# A minibinder against lactoylglutathione lyase

The target was a lactoylglutathione lyase from Gammaproteobacteria, or possibly one domain of it.

Target sequence: MPPTRIHHINFVVRDLEEAMTRFEQALGVAPFEVIEHRPRGAQVARTRIGESWIVLVSPYDPESVPGRHLARHGEGFFLLSIGYDDIVKQLERLEASGVQVTDHKPRDGVLDWRVADFGEIHGVNLQFADDDN

The binding site spanned a helix bearing L16, E17, M20 and E24, a strand running through V34, I35 and E36, and neighbouring residues including D15, P31, F32, R38, Q43, Y60 and L111.

Starting binder, 69 residues: DRERRERFKEILKRLRELARILEALGYEFELSWDRQKDEVTVEYIDKNGEKRKLRVPAEDINKLIKYFQ

Computed backbone of the complex, before any changes:
């Protein structure tokens, strides 16, 4: 099953206001939208480029996944999420091939997108996302 | 400028506070700050199972906090 597109890219940042302002100024993107679904240890903002999203994640809980990433690696790239029409089928294909994955079934991500973490390839945190279109 | 940044950070702080209040009350919800319209929207499922939507100018976010307290 081929991927559909790059669905979203997440960056961990210390100061959400500063990062939103600087990305908007540098890239000329539509202003980031701040969205909260549940307290999850980080505050999140997104903007769209074409069919893909840029996501800024600003942790306020140092024990959260993004908080630990920030402490270990500093600000910057956090993960790349690749879209599929059906991430269940993508996970089944990898299992049939004997490939280890972090998430064996879909879950809700921080923006309530339906996702599944693959793991790391050459230092790149990879994730699959259900592409609803 | 400094005043604009401080207002921005205050709104982010209030969004976190409101999200905690809604979570503590057991609501299923989505909060959003539309930066172009400068509005905060709360969508939630009320205790009767009905979808509700409240929208205020971002400067009035404390009114949403008070509404749920």

The binder's first helix lay across the site, with R5 and K9 at the target's acidic D15 and E17. Its first strand paired with the target's strand, backbone to backbone, through binder L31 and W33, and the following loop brought R35 up to target E24.

All structures and binding outcomes here came from computation, not experiment. Each variant carried several changes to the binder and was compared with the parent, the best design up to that point.

## The first helix and the paired strand

R5K+E23D+E30Q was predicted to leave binding about the same, and the parent stayed. Binder K5 still lay against target E17 but lacked the arginine's salt bridges to D15 and E17. Binder D23 formed a new one with target R38, which may have compensated, while Q30 moved from target I35 and H37 to L111.

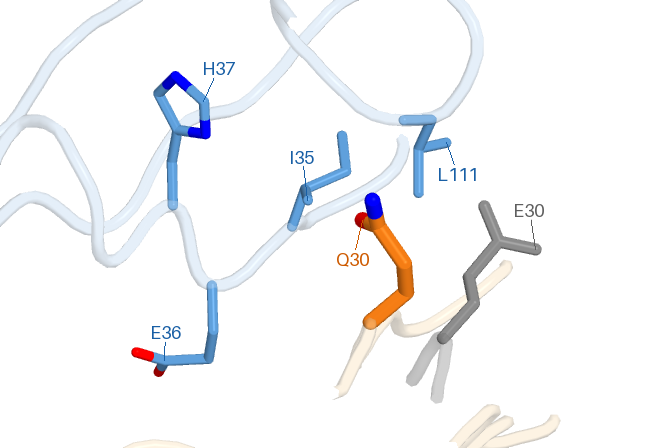
E30Q beside target I35, E36, H37 and L111, with the old side chain gray, the new one orange and target residues blue. Each close-up shows one of several predicted models, with close polar atoms joined by dashes; the text goes by what most predictions agree on, which may be fewer bonds.

F8N+L12H+R35N was far less likely to bind, by the model, which found no reliable placement for it. Binder F8 had covered target E17 and M20, L12 had nestled among target L16, E17, V34 and Q43, and R35 had paired with target E24. Polar replacements probably suited the largely hydrophobic patch under the helix poorly, though the loop change could also have contributed.

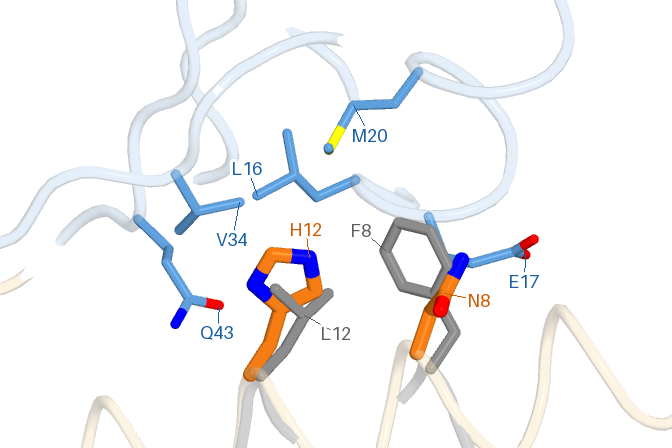
L12H and F8N laid onto the parent's pose, with target L16, E17, M20, V34 and Q43.

R5F+E23F+L31V was predicted to impair binding severely. Binder F5 touched target E17 without offering a charge, and F23 rested on target R38 and P39. The shorter V31 kept its backbone hydrogen bond to target E36 but no longer packed against it. These modest differences did not readily explain so large a drop.

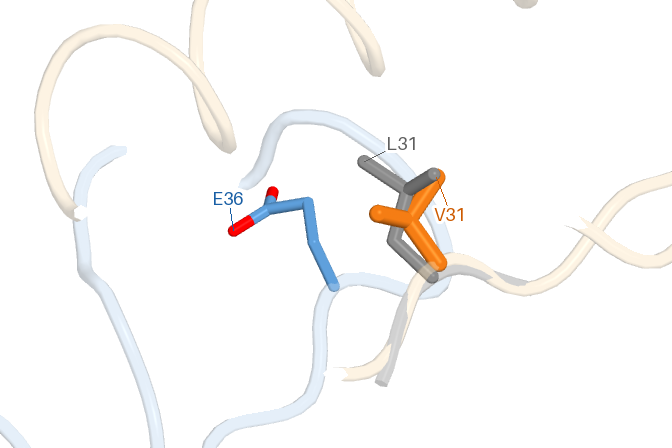
L31V next to target E36.

With R5E+L31G+R35L, the model rated binding much less likely. The binder shifted, and none of the new residues held a steady contact. Binder E5 brought negative charge to a position that had faced target D15 and E17, while glycine at 31 removed a side chain and may have loosened the strand pairing.

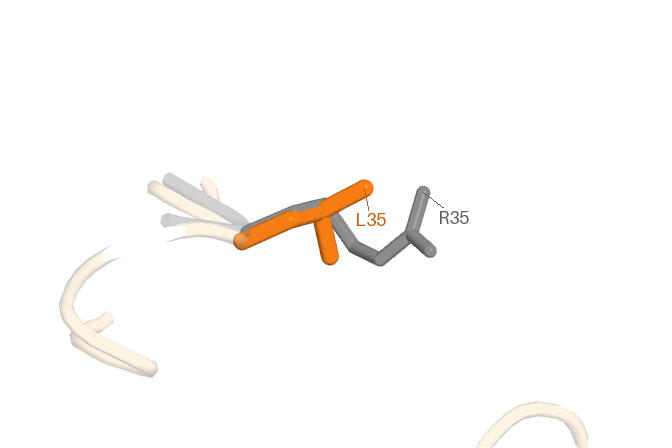
R35L with the parent laid onto the new pose, where no target residue is near enough to draw.

## Around target Y60, R38 and P31

K9R+R16W+R35L was predicted to impair binding greatly. Binder R9 kept the salt bridge to target D15 but left E17, and W16 retained target Y60 but not Q43. Binder L35 lay on target M20 and V34, giving up P31 and the salt bridge to E24. Binder L12 and L15 both came away from target V34, so the new hydrophobic contact in the loop may have cost the helix its fit.

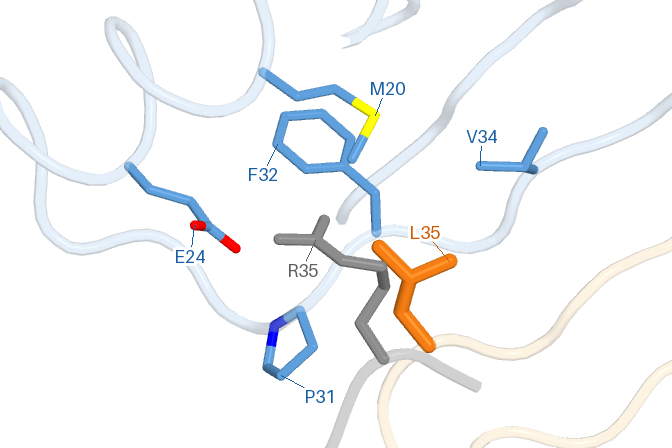
R35L among target M20, E24, P31, F32 and V34.

R16Y+E23A+F29A was about as likely to bind as the parent, by the model, and was not carried forward. Binder Y16 stayed on target Y60 and made a backbone hydrogen bond with E36. Binder A23 touched target R38, while A29 lost the phenylalanine's contacts with target H37 and R38. Large side chains at 23 and 29 thus seemed dispensable, at least in this combination.

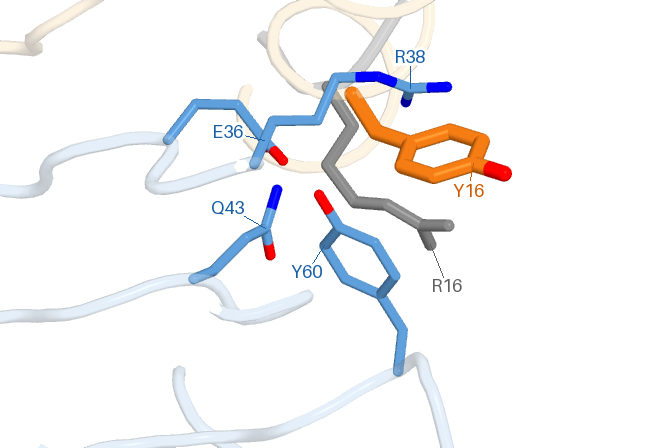
R16Y with target E36, R38, Q43 and Y60.

For E28N+F29M+R35H, predicted binding was greatly impaired. Binder position 28 had no steady contact before or after, and M29 only grazed target R38. Binder H35 kept target M20 and a hydrogen bond to the F32 backbone, but lost P31 and E24. Binder L12 and L15 again left target V34. Since alanine had been tolerated at 29, the loop change was the likelier cause.

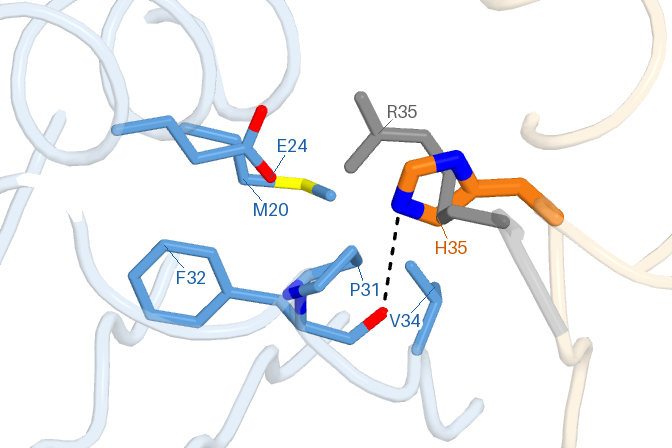
R35H near target M20, E24, P31, F32 and V34.

F8V+L31R+R35M was also much less likely to bind, by the model. The smaller binder V8 no longer reached target M20. Binder R31 gained a salt bridge to target E36 but lost the backbone hydrogen bond that had helped pair the strands. Binder M35 settled on target M20, F32 and V34, away from P31 and E24. An added charge pair apparently could not make up for these losses.

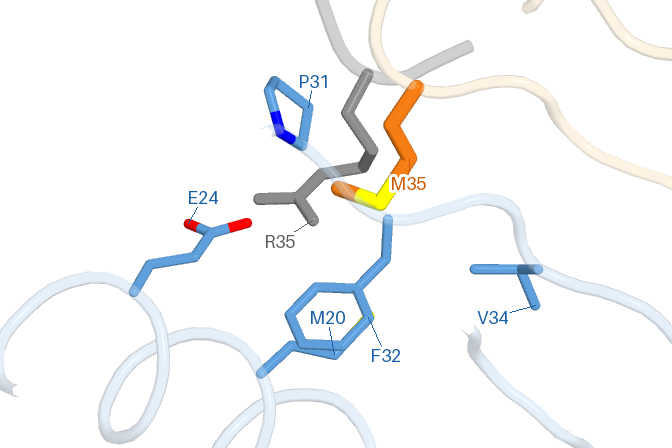
R35M with target M20, E24, P31, F32 and V34.

K9R+L15M+R35E was predicted to improve binding and became the new parent. Binder R9 formed salt bridges with both target D15 and E17, and the longer M15 extended from target V34 to E36. Binder E35 stayed on target P31, added packing on F32 and hydrogen-bonded to its backbone. It sat close to the like charge of target E24, but binder R4 now paired with that residue, perhaps offsetting the repulsion. Binder R16 also gained a salt bridge and a backbone hydrogen bond with target E36. No single change could be credited.

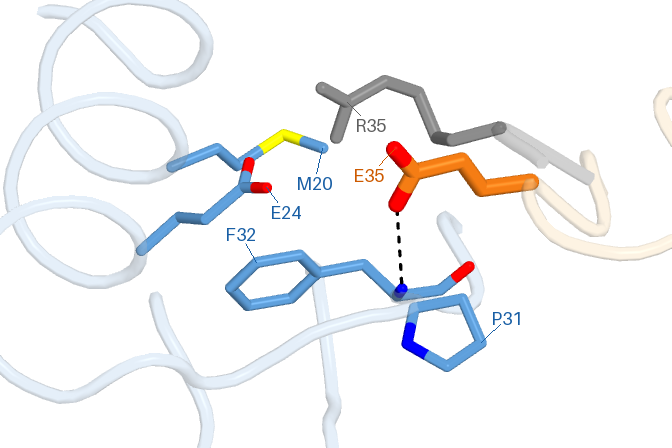
R35E beside target M20, E24, P31 and F32.

## The contacts with target D15, E17 and E36

R5S+Y27D+E35Q was predicted to impair binding relative to this new parent. Binder S5 reduced the salt bridge with target E17 to a hydrogen bond, and position 27 remained at the fringe of target R38. Binder Q35 removed the like charge near target E24 but lost the packing on P31 and F32, suggesting that the loop's fit mattered more than that repulsion.

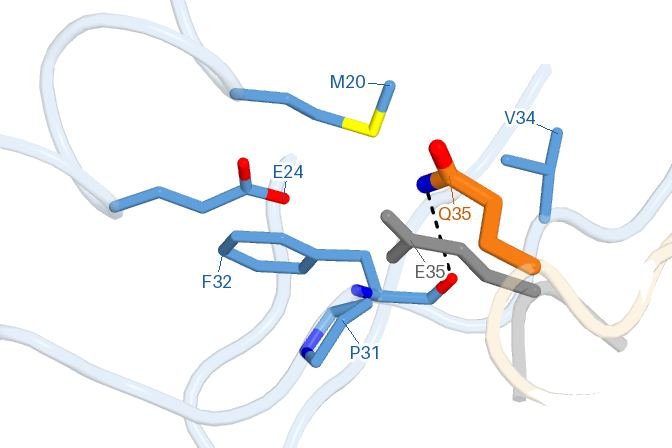
E35Q with target M20, E24, P31, F32 and V34.

R5N+R16V+E30Q made binding far less likely, by the model. The binder adopted another pose, with no steady contact at any changed position. Binder R5 had paired with target E17, R16 had engaged target E36, Q43 and Y60, and E30 had touched target L111. Glutamine at 30 had been tolerated earlier, so losing both arginines on this acidic surface was the more plausible cause.

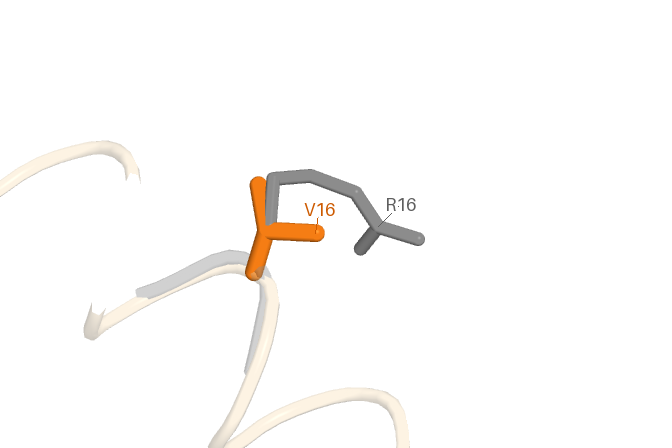
R16V with the parent laid onto the new pose, too far from the target for any of its residues to appear.

R9E+L12N+L31M brought a large predicted impairment. The binder docked differently, and all the new residues were out of steady contact. Binder E9 would have faced the like charges of target D15 and E17 in the parent's pose, and N12 would have put a polar group against target L16 and V34. The contact of binder position 31 with target E36 disappeared too.

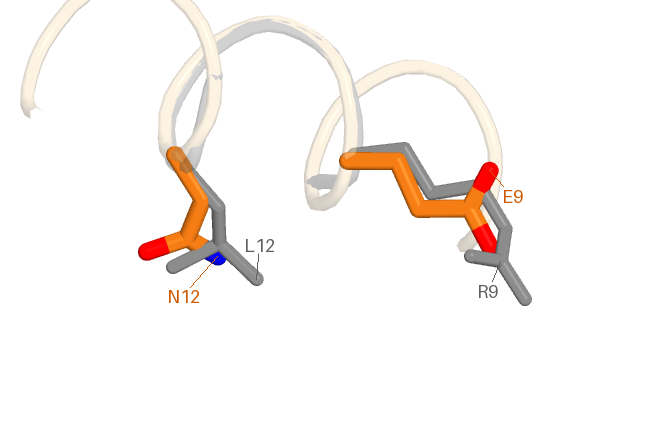
L12N and R9E with the parent laid onto the new pose and no target residue within drawing range.

## The strand beside target I35 and L111

R2L+S32V+E59D was more likely to bind, by the model, and became the parent. Binder V32 packed against target I35, as the serine had, while positions 2 and 59 made no steady contact before or after. The contacts did not explain the gain. Valine favors strand conformations and could have suited the hydrophobic I35 better, but it was not tested alone.

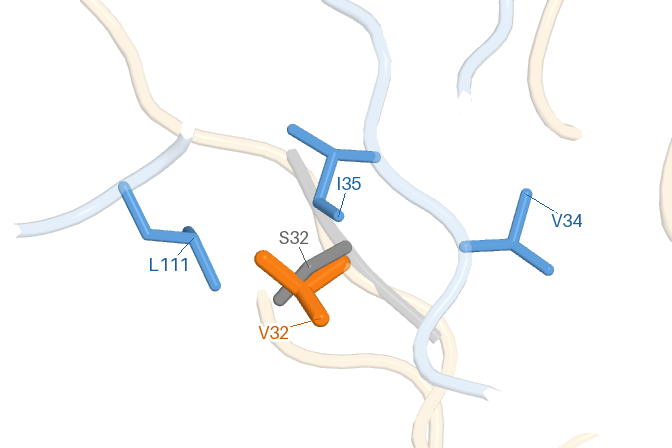
S32V alongside target V34, I35 and L111.

F29V+E30K+E35Q was predicted to impair binding sharply. Binder V29 lost target R38, while K30 stayed on target L111 and added a salt bridge to D112. Binder Q35 left target P31 and F32 for M20 and V34. The salt bridges from binder R4 to target E24 and from binder R9 to target E17 also broke, which probably outweighed the new one.

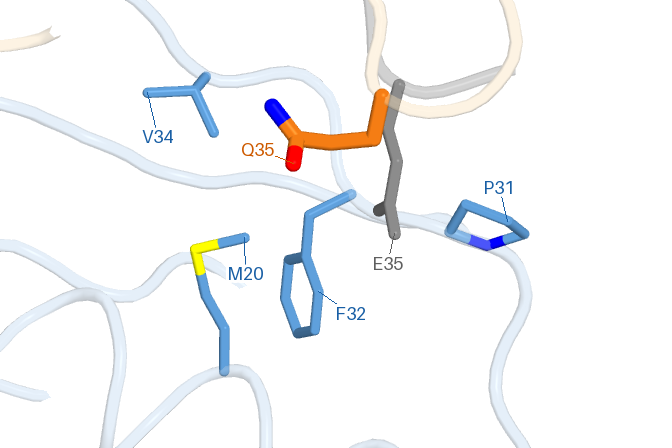
E35Q near target M20, P31, F32 and V34.

## The helix over target V34 and Q43

The model judged L12G+A19L+L31V much less likely to bind. The pose changed, leaving none of these positions in steady contact. Glycine removed the side chain by which binder L12 had packed on target L16, E17, V34 and Q43, and it tends to weaken helices. Binder A19 and L31 had both lain against target E36, where a larger residue at 19 may not have fitted.

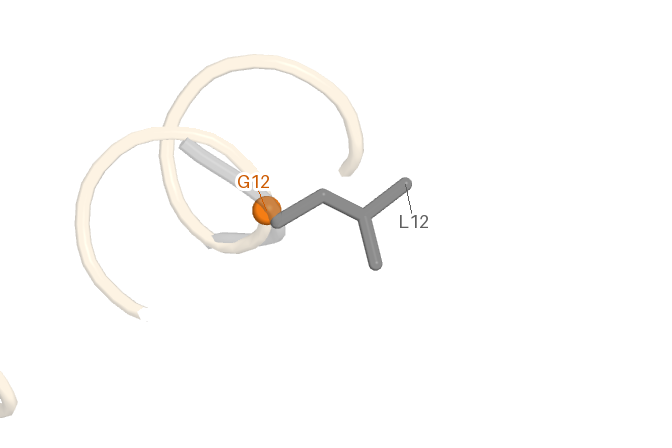
L12G with the parent laid onto the new pose, where no target residue lies close enough to show.

R16F+E23L+F29K was predicted to impair binding heavily. Binder F16 kept target Y60 but lost Q43, along with the salt bridge and hydrogen bond to E36. Binder L23 stayed on target R38, while K29 placed a positive charge beside that arginine. Tyrosine at 16 had been tolerated in the starting design, so an aromatic ring alone was not a sufficient explanation. The lost E36 contacts and the repulsion may both have counted.

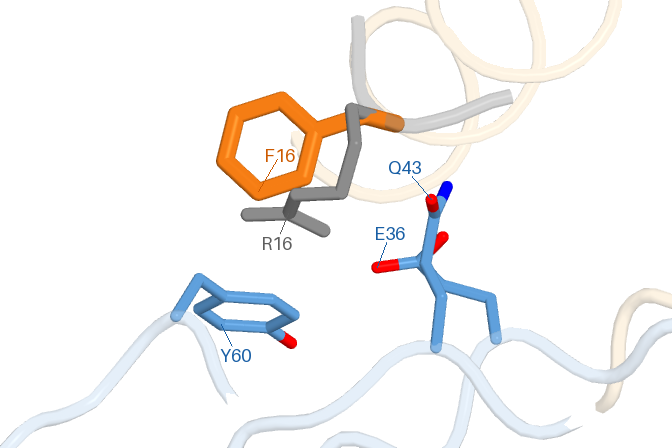
R16F with target E36, Q43 and Y60.

R5N+L12P+E30M was far less likely to bind, by the model. Binder N5 lost target E17, and M30 touched target H37 as well as L111. Binder P12 kept target E17 and the backbone hydrogen bond with Q43, but lost the hydrophobic L16 and V34. Proline probably also distorted the helix, as binder M15 and R16 each lost a contact with target E36.

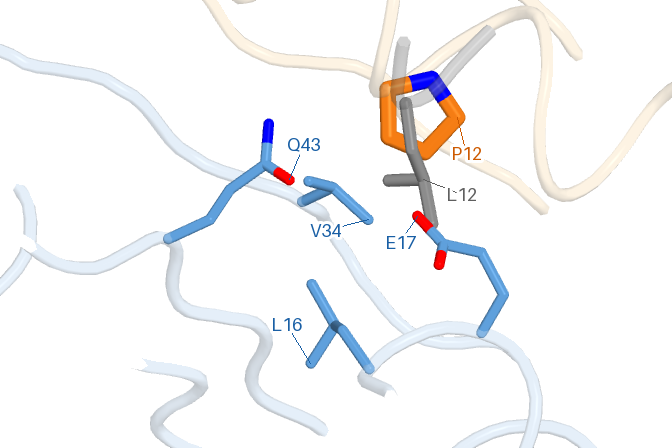
L12P beside target L16, E17, V34 and Q43.

R5K+R9F+Y27W was predicted to impair binding substantially. The binder took a different pose in which none of the new residues held a contact. Binder Y27 had only brushed target R38, and lysine at 5 had been tolerated before. That pointed to binder F9, which could not replace the arginine's salt bridges with target D15 and E17.

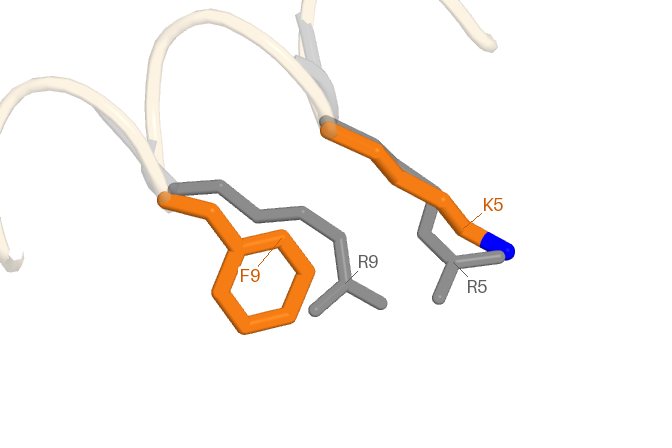
R9F and R5K with the parent laid onto the new pose, with no target residue near enough to include.

## The whole interface

The best design carried K9R+L15M+R35E and R2L+S32V+E59D. It was predicted to bind better than the starting design, and its interface was modelled with confidence.

Final binder: DLERRERFREILKRMRELARILEALGYEFELVWDEQKDEVTVEYIDKNGEKRKLRVPADDINKLIKYFQ

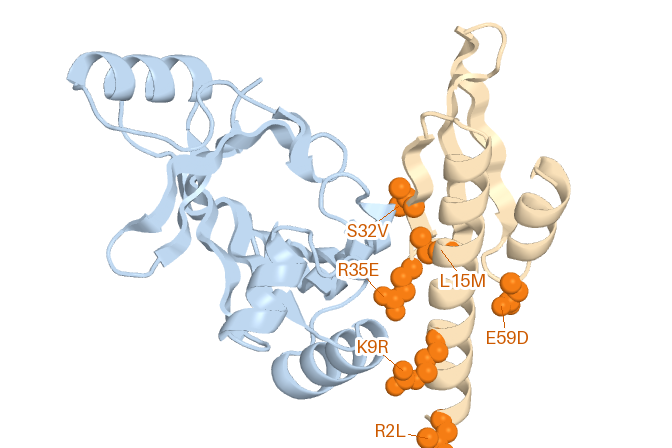
The final complex, with the target pale blue, the binder pale orange and the side chains that differ from the start as orange spheres.

Because changes came in groups, the preferences at individual positions remained inferences. The predictions favored a helix with positive side chains facing the target's acids: binder R5 and R9 at target D15 and E17, R4 at target E24, and R16 between target E36 and Y60. Between these they favored hydrophobic packing, with binder F8 on target M20, L12 on target L16 and V34, and M15 on target V34. Every variant that replaced binder L12 fared far worse.

They also favored intact backbone pairing of binder L31 and W33 with target E36 and V34, with binder V32 beside target I35. At binder position 35, the best designs had glutamate or arginine, the only residues tried that stayed on target P31. Binder positions 23, 29 and 30 appeared more permissive.

The predictions argued against polar or helix-breaking residues at binder position 12, loss of the positive charge at 9, and a positive charge next to target R38. They also argued against gaining an isolated salt bridge at the expense of the strand pairing or the fit of the loop.